Student: The target is the transcription elongation factor SPT4 homolog from rosids: MASAPAQIPTSFGHELRACLRCRLVKTYDQFRESGCENCPFFKMDEDHERVVECTTPNFNGIISVMDPARSWAARWLRIGRFVPGCYTLAVSEALPEDLQNLCEEERVQYAPPKRV

The starting design is a 65-residue minibinder: EIEKMSADEAIRLYGPRNDHLAEVIKQAKKKGLKLSIARVKDEEYNTIYIFVFVGGRLWIFEIIQ

Structure prediction before any mutation:
């Protein structure tokens, strides 16, 4: 069964956020309604504090990837195994330590952004 | 090579190939936002990238041929 594509962001402004783990870009409301399609273990849906903790408004660039498995760009960005969607090229913040520990417990990968 | 494009041209040529591109341009026009659009062809990977600057952000739409 193929993975369902992520929602497409419906706004351009300050409502946009990027998931700190997978870099998926959606609006705050979209994260609040449905969470992150790649990171269900964050349980962001209907949880304001989880959305704020797991996502950031501070990101740079957006790429729409319709077929991550066939995309060399997606491979380069290490999103080749994630669902089709819009992804940021870079986030400026690291996932909070508690949520990094959750990723370890769930046995999913997390790579922090480049050091500043 | 980099080639500038109009919004109508981008939708006509590449909208059928990437639903995200058409939706982003449509919503930008609905909100009255200024659009700057360029096409970059990557012959090595048989891929076209449509660069759209809108809302103060760069959006890239990948079209794999």
């Amino acid at each position: 069964m193929a993975s369902a594509p992520a929602q497409i962001p419906t706004s351009f402004g300050h409502e946009l956020r990027a998931c700190l783990r997978c870099r998926l870009v959606k609006t705050y409301d979209q994260f609040r309604e449905s969470g992150c399609e790649n990171c269900p273990f964050f349980k962001m849906d209907e949880d304001h504090e989880r959305v704020v903790e797991c996502t950031t408004p501070n990101f740079n660039g957006i790429i729409s990837v319709m077929d991550p498995a066939r995309s060399w760009a997606a491979r380069w960005l290490r999103i080749g195994r994630f669902v089709p969607g819009c992804y940021t090229l870079a986030v400026s913040e690291a996932l909070p330590e508690d949520l990094q520990n959750l990723c370890e417990e769930e046995r999913v990968q997390y790579a922090p952004p480049k050091r500043v | 090579e980099i080639e500038k494009m109009s919004a109508d041209e981008a939708i006509r040529l590449y909208g059928p190939r990437n639903d995200h591109l058409a939706e982003v341009i449509k919503q930008a026009k609905k909100k009255g936002l200024k659009l700057s659009i360029a096409r970059v062809k990557d012959e090595e990977y048989n891929t076209i990238y449509i660069f759209v600057f809108v809302g103060g952000r760069l959006w890239i739409f990948e079209i794999i041929q």

Where do they meet?

Tutor: All structures and outcomes here are computed predictions, not measurements. The binder's third strand pairs with the target strand carrying Ile62 and Ser64. Its second helix lies against target Ile8 and Phe12, and a loop reaches target Trp72. Each candidate is built on the best design so far, the baseline, and compared with it.

Student: How does a binder with tyrosine in place of Ile64 compare?

Tutor: It is predicted to bind much like the baseline. This third-strand isoleucine rests against target Arg70 and Ser71. Tyrosine keeps Arg70 but trades Ser71 for target Asp67, hydrogen-bonding to its backbone. The exchange apparently evens out, and isoleucine stays.

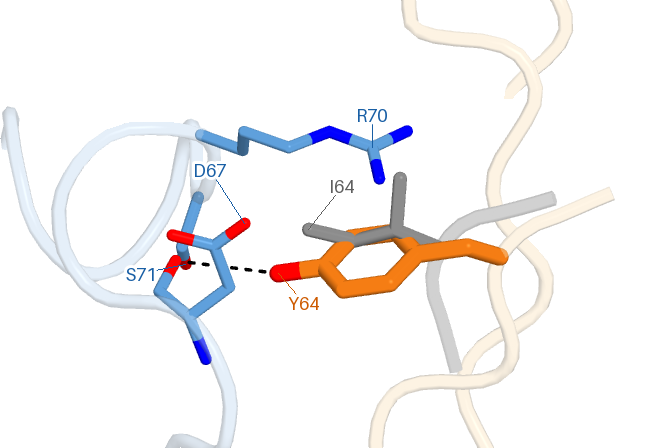
Tyrosine (orange) in place of binder Ile64 (gray), with target Asp67, Arg70 and Ser71 (blue). Throughout, dashed lines are the polar contacts of just the one model drawn; the description keeps to bonds found in a majority of the models.

Student: Is phenylalanine in place of Tyr49 expected to increase affinity?

Tutor: No real change is expected. Removing the hydroxyl lets this second-strand ring settle against target Trp72 and Ala73, which tyrosine only grazes, but the closer contact brings no evident benefit.

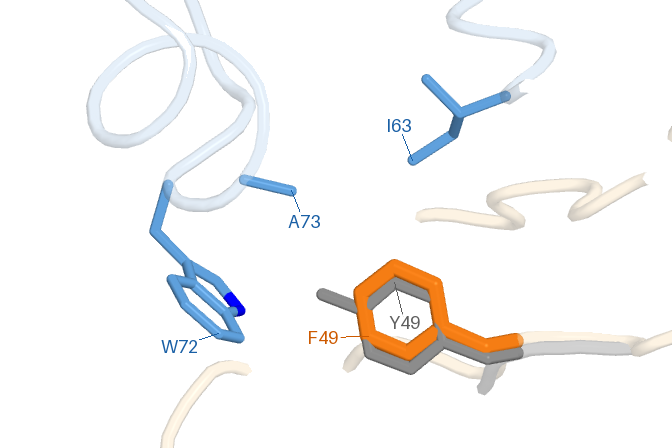
Phenylalanine in place of Tyr49, with target Ile63, Trp72 and Ala73.

Student: Does binding get worse or better with glycine in place of Lys31?

Tutor: Most likely neither, by the prediction. The second helix loses the lysine's contact with target Phe12, but several other binder residues surround that ring, perhaps making this one dispensable.

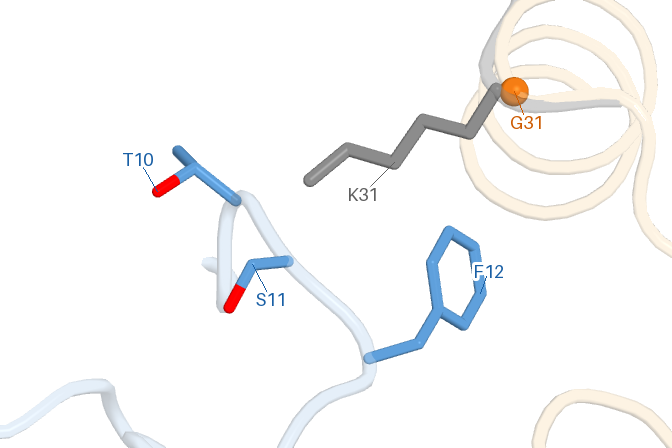
Glycine in place of Lys31, with target Thr10, Ser11 and Phe12.

Student: Would methionine in place of Gln27, with histidine in place of Glu62, outcompete the baseline?

Tutor: No, it is predicted to lose badly. On the helix, methionine keeps target Phe12 and adds Thr10. On the third strand, histidine still hydrogen-bonds to target Ser71 but loses the backbone bond to target Ser64, while binder Ile64 leaves target Arg70. Frayed strand pairing is a plausible cause, though neither substitution can be blamed alone.

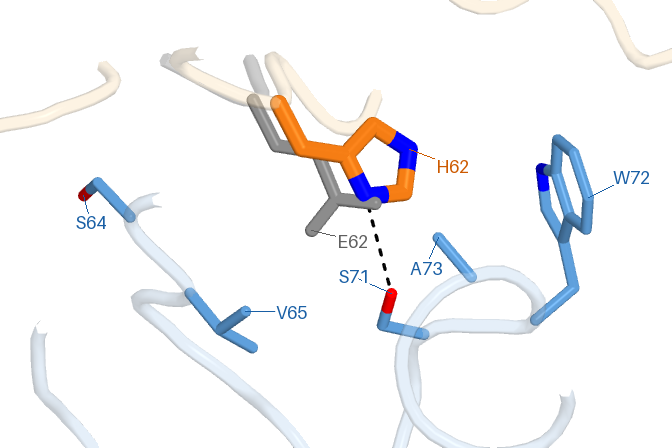
Histidine in place of Glu62, with target Ser64, Ser71 and Trp72.

Student: Will methionine in place of Tyr45 let the binder engage more strongly?

Tutor: No, about as strongly, as modelled. Either side chain reaches from the loop to target Trp72, suggesting that this contact needs no aromatic ring from the binder.

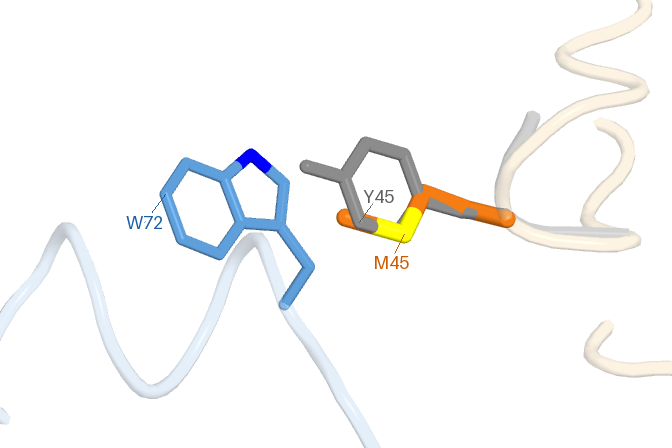
Methionine in place of Tyr45, with target Trp72.

Student: Should leucine in place of Trp59 be avoided?

Tutor: Yes, predicted binding drops. From the third strand, tryptophan spans target Pro9, Phe12 and Ile62. Leucine misses Pro9, and although binder His20 picks it up, the smaller side chain probably fills this hydrophobic patch less well.

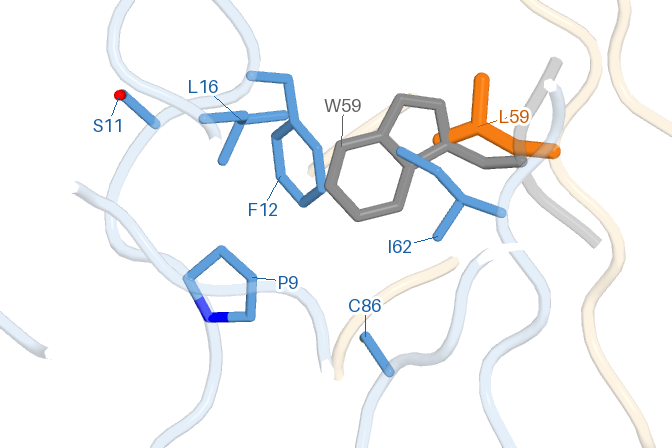
Leucine in place of Trp59, with target Pro9, Phe12 and Ile62.

Student: How does isoleucine in place of Leu58, with leucine in place of Ile60, compare?

Tutor: It is predicted to bind more weakly. Both third-strand positions keep their backbone hydrogen bonds, and position 60 still touches target Ile63. The contacts don't explain the decline or single out either substitution.

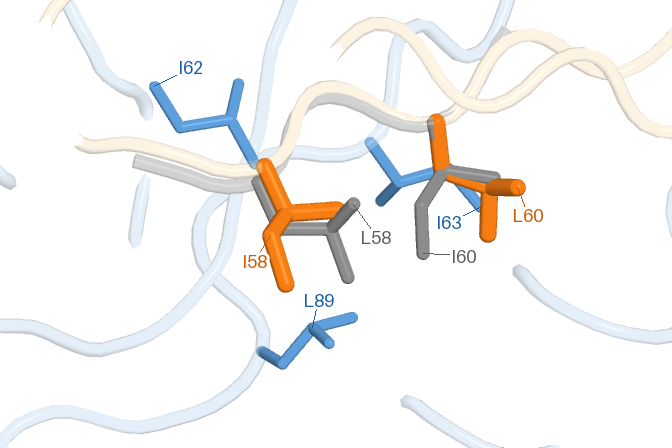
Isoleucine in place of Leu58 and leucine in place of Ile60, with target Ile62, Ile63 and Leu89.

Student: Is glycine in place of Tyr45, with isoleucine in place of Gly55, expected to raise affinity?

Tutor: No; a large decrease is expected. In the baseline's loops, Tyr45 leans on target Trp72 and Gly55 skims target Phe12. This candidate cannot be placed reliably on the target. Losing a side chain at 45 could matter, as could forcing a branched residue into a loop shaped around glycine.

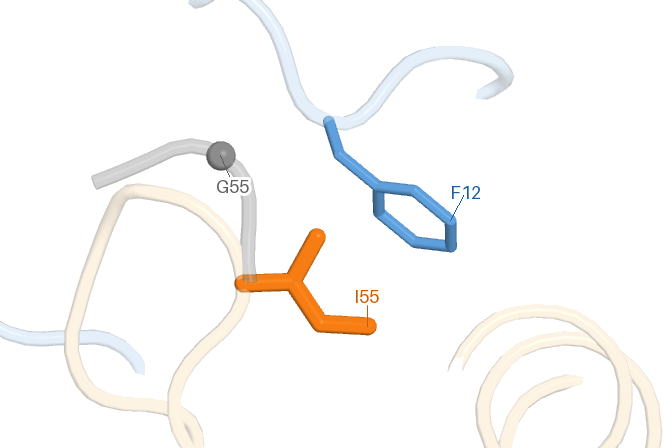
Isoleucine in place of Gly55, with target Phe12.

Student: Is binding worse or better with valine in place of Asp42?

Tutor: Most likely neither, as computed. The first strand loses a negative charge, but neither residue makes lasting contact with the target. Binder Tyr49 gains contact with target Trp72, to no apparent advantage.

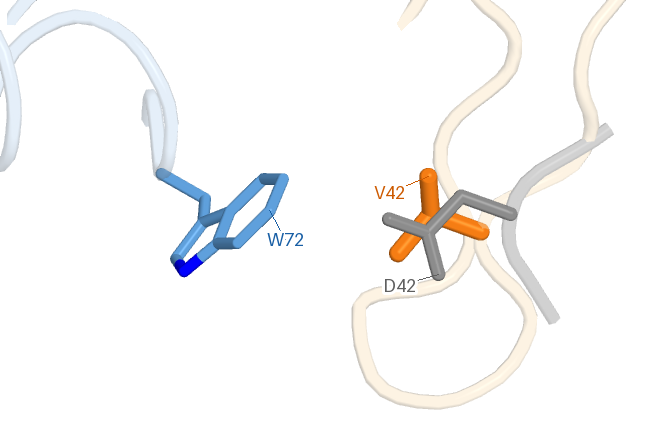
Valine in place of Asp42, with target Trp72.

Student: Would valine in place of the binder's Ile63 outcompete the baseline?

Tutor: Plausibly not; they look evenly matched in the predictions. Although on the pairing strand, neither residue engages the target steadily, so one carbon fewer probably matters little. The starting design remains the baseline.

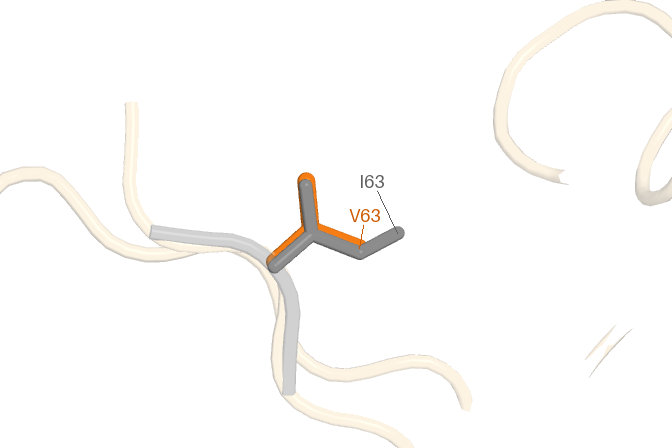
Valine in place of binder Ile63, with no target residue close enough to draw.

Student: Will isoleucine in place of Val24 let the binder engage more strongly?

Tutor: Yes, more strongly, as modelled, and this becomes the baseline. Both residues meet target Phe12 from the second helix, and the extra carbon may give a snugger hydrophobic fit. Binder His20 also gains target Met66, and binder Arg57 gains target Leu16.

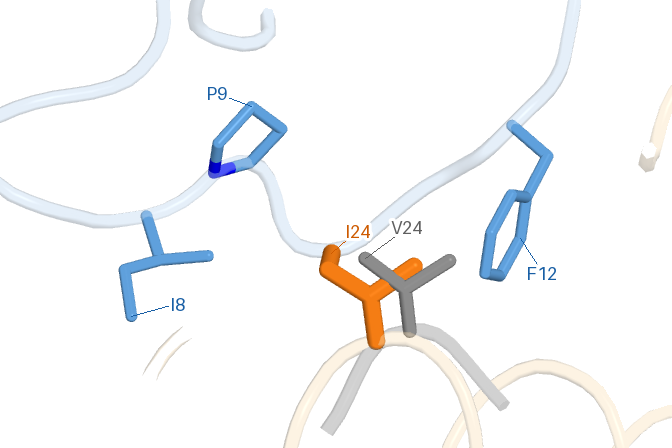
Isoleucine in place of Val24, with target Ile8, Pro9 and Phe12.

Student: Should arginine in place of Asp19 be avoided?

Tutor: No, it boosts predicted binding and joins Ile24 in the baseline. Early in the second helix, aspartate only brushes target Met66, and arginine brushes both Met66 and Pro5. Such faint contacts don't explain the gain, though the reversed charge might contribute.

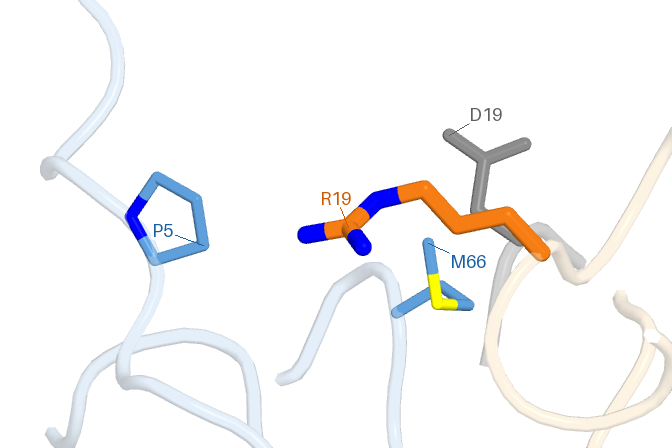
Arginine in place of Asp19, with target Pro5 and Met66.

Student: How does arginine in place of Lys31, with histidine in place of Tyr45, compare?

Tutor: It is predicted to bind more tightly, so both substitutions carry forward. Arginine keeps lysine's contact with target Phe12 and adds a hydrogen bond to the backbone of target Thr10. Histidine lies against target Trp72, as tyrosine does. The new bond is a tempting explanation, but neither substitution appears alone.

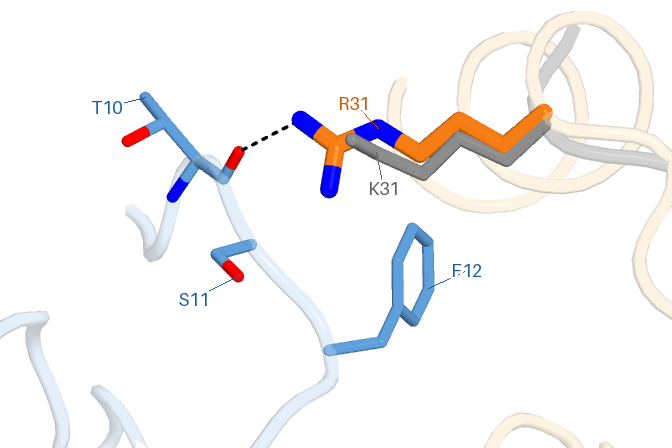
Arginine in place of Lys31, with target Thr10, Ser11 and Phe12.

Student: Is valine in place of Ile48 expected to increase affinity?

Tutor: No change is expected, and isoleucine stays. This second-strand position has no consistent target contact with either residue, and both suit a strand.

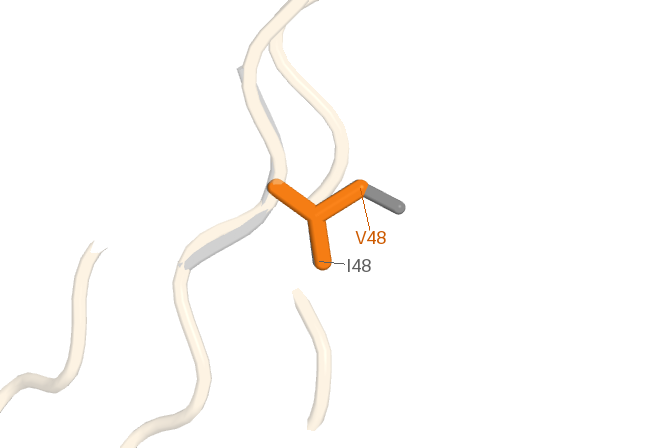
Valine in place of Ile48, with no target residue close enough to draw.

Student: On this baseline, is binding worse or better with phenylalanine in place of Tyr49?

Tutor: Worse, the prediction says. Tyrosine now rests on target Ala73, and phenylalanine adds target Trp72, so the contacts don't account for the loss. The same substitution is neutral in the starting design, which suggests that its effect depends on the surrounding sequence.

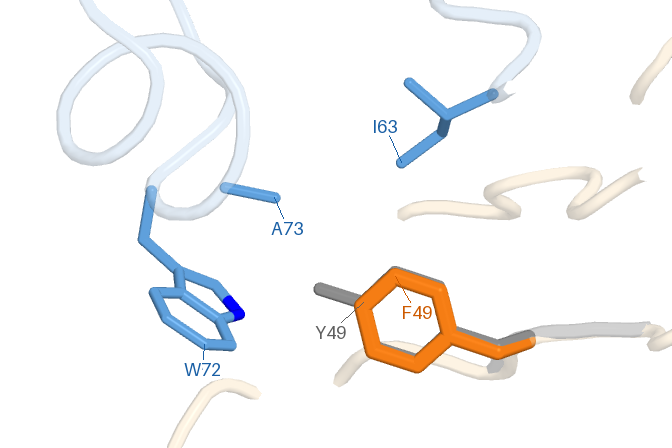
Phenylalanine in place of Tyr49, with target Ile63, Trp72 and Ala73.

Student: Would arginine in place of Glu62 outcompete the baseline?

Tutor: No, it is predicted to lose by a wide margin. Glutamate hydrogen-bonds to target Ser71 and pairs with the backbone of target Ser64, whereas arginine yields no dependable bound arrangement. Both candidates that replace this glutamate fare far worse, hinting that its shape or negative charge suits the site.

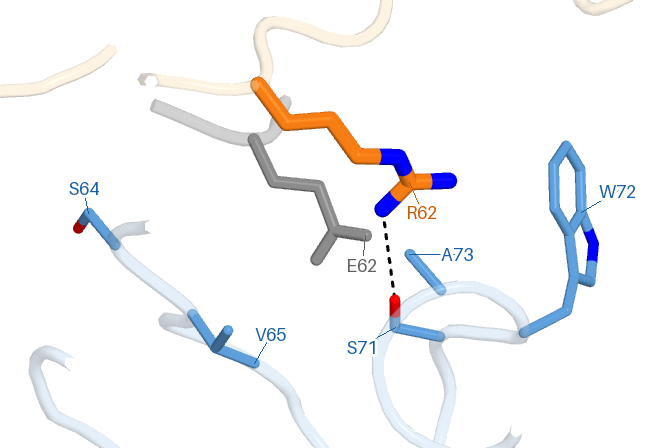
Arginine in place of Glu62, with target Ser64, Ser71 and Trp72.

Student: Which design is best overall?

Tutor: The one carrying Arg19, Ile24, Arg31 and His45, which has a confidently modelled interface and is predicted to bind far better than the start: EIEKMSADEAIRLYGPRNRHLAEIIKQAKKRGLKLSIARVKDEEHNTIYIFVFVGGRLWIFEIIQ

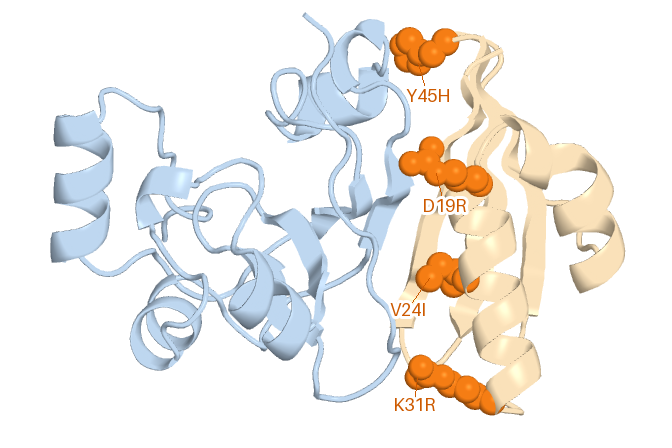
The final complex, with the target pale blue, the binder pale orange and substituted side chains as orange spheres.

Student: So what does this target want from a binder?

Tutor: The predictions favor a strand whose positions 58, 60 and 62 pair with the backbone of target Ile62 and Ser64, carrying leucine, isoleucine and a glutamate that reaches target Ser71. They also favor hydrophobic cover for target Phe12, including a broad tryptophan at binder position 59 and isoleucine at 24. Arginine is preferred at 19, as is the combination of Arg31, bonding to the target's loop, with His45 beside target Trp72.

They argue against shrinking binder Trp59, swapping the residues at 58 and 60, replacing Glu62, combining glycine at 45 with isoleucine at 55, or removing Tyr49's hydroxyl from the final design.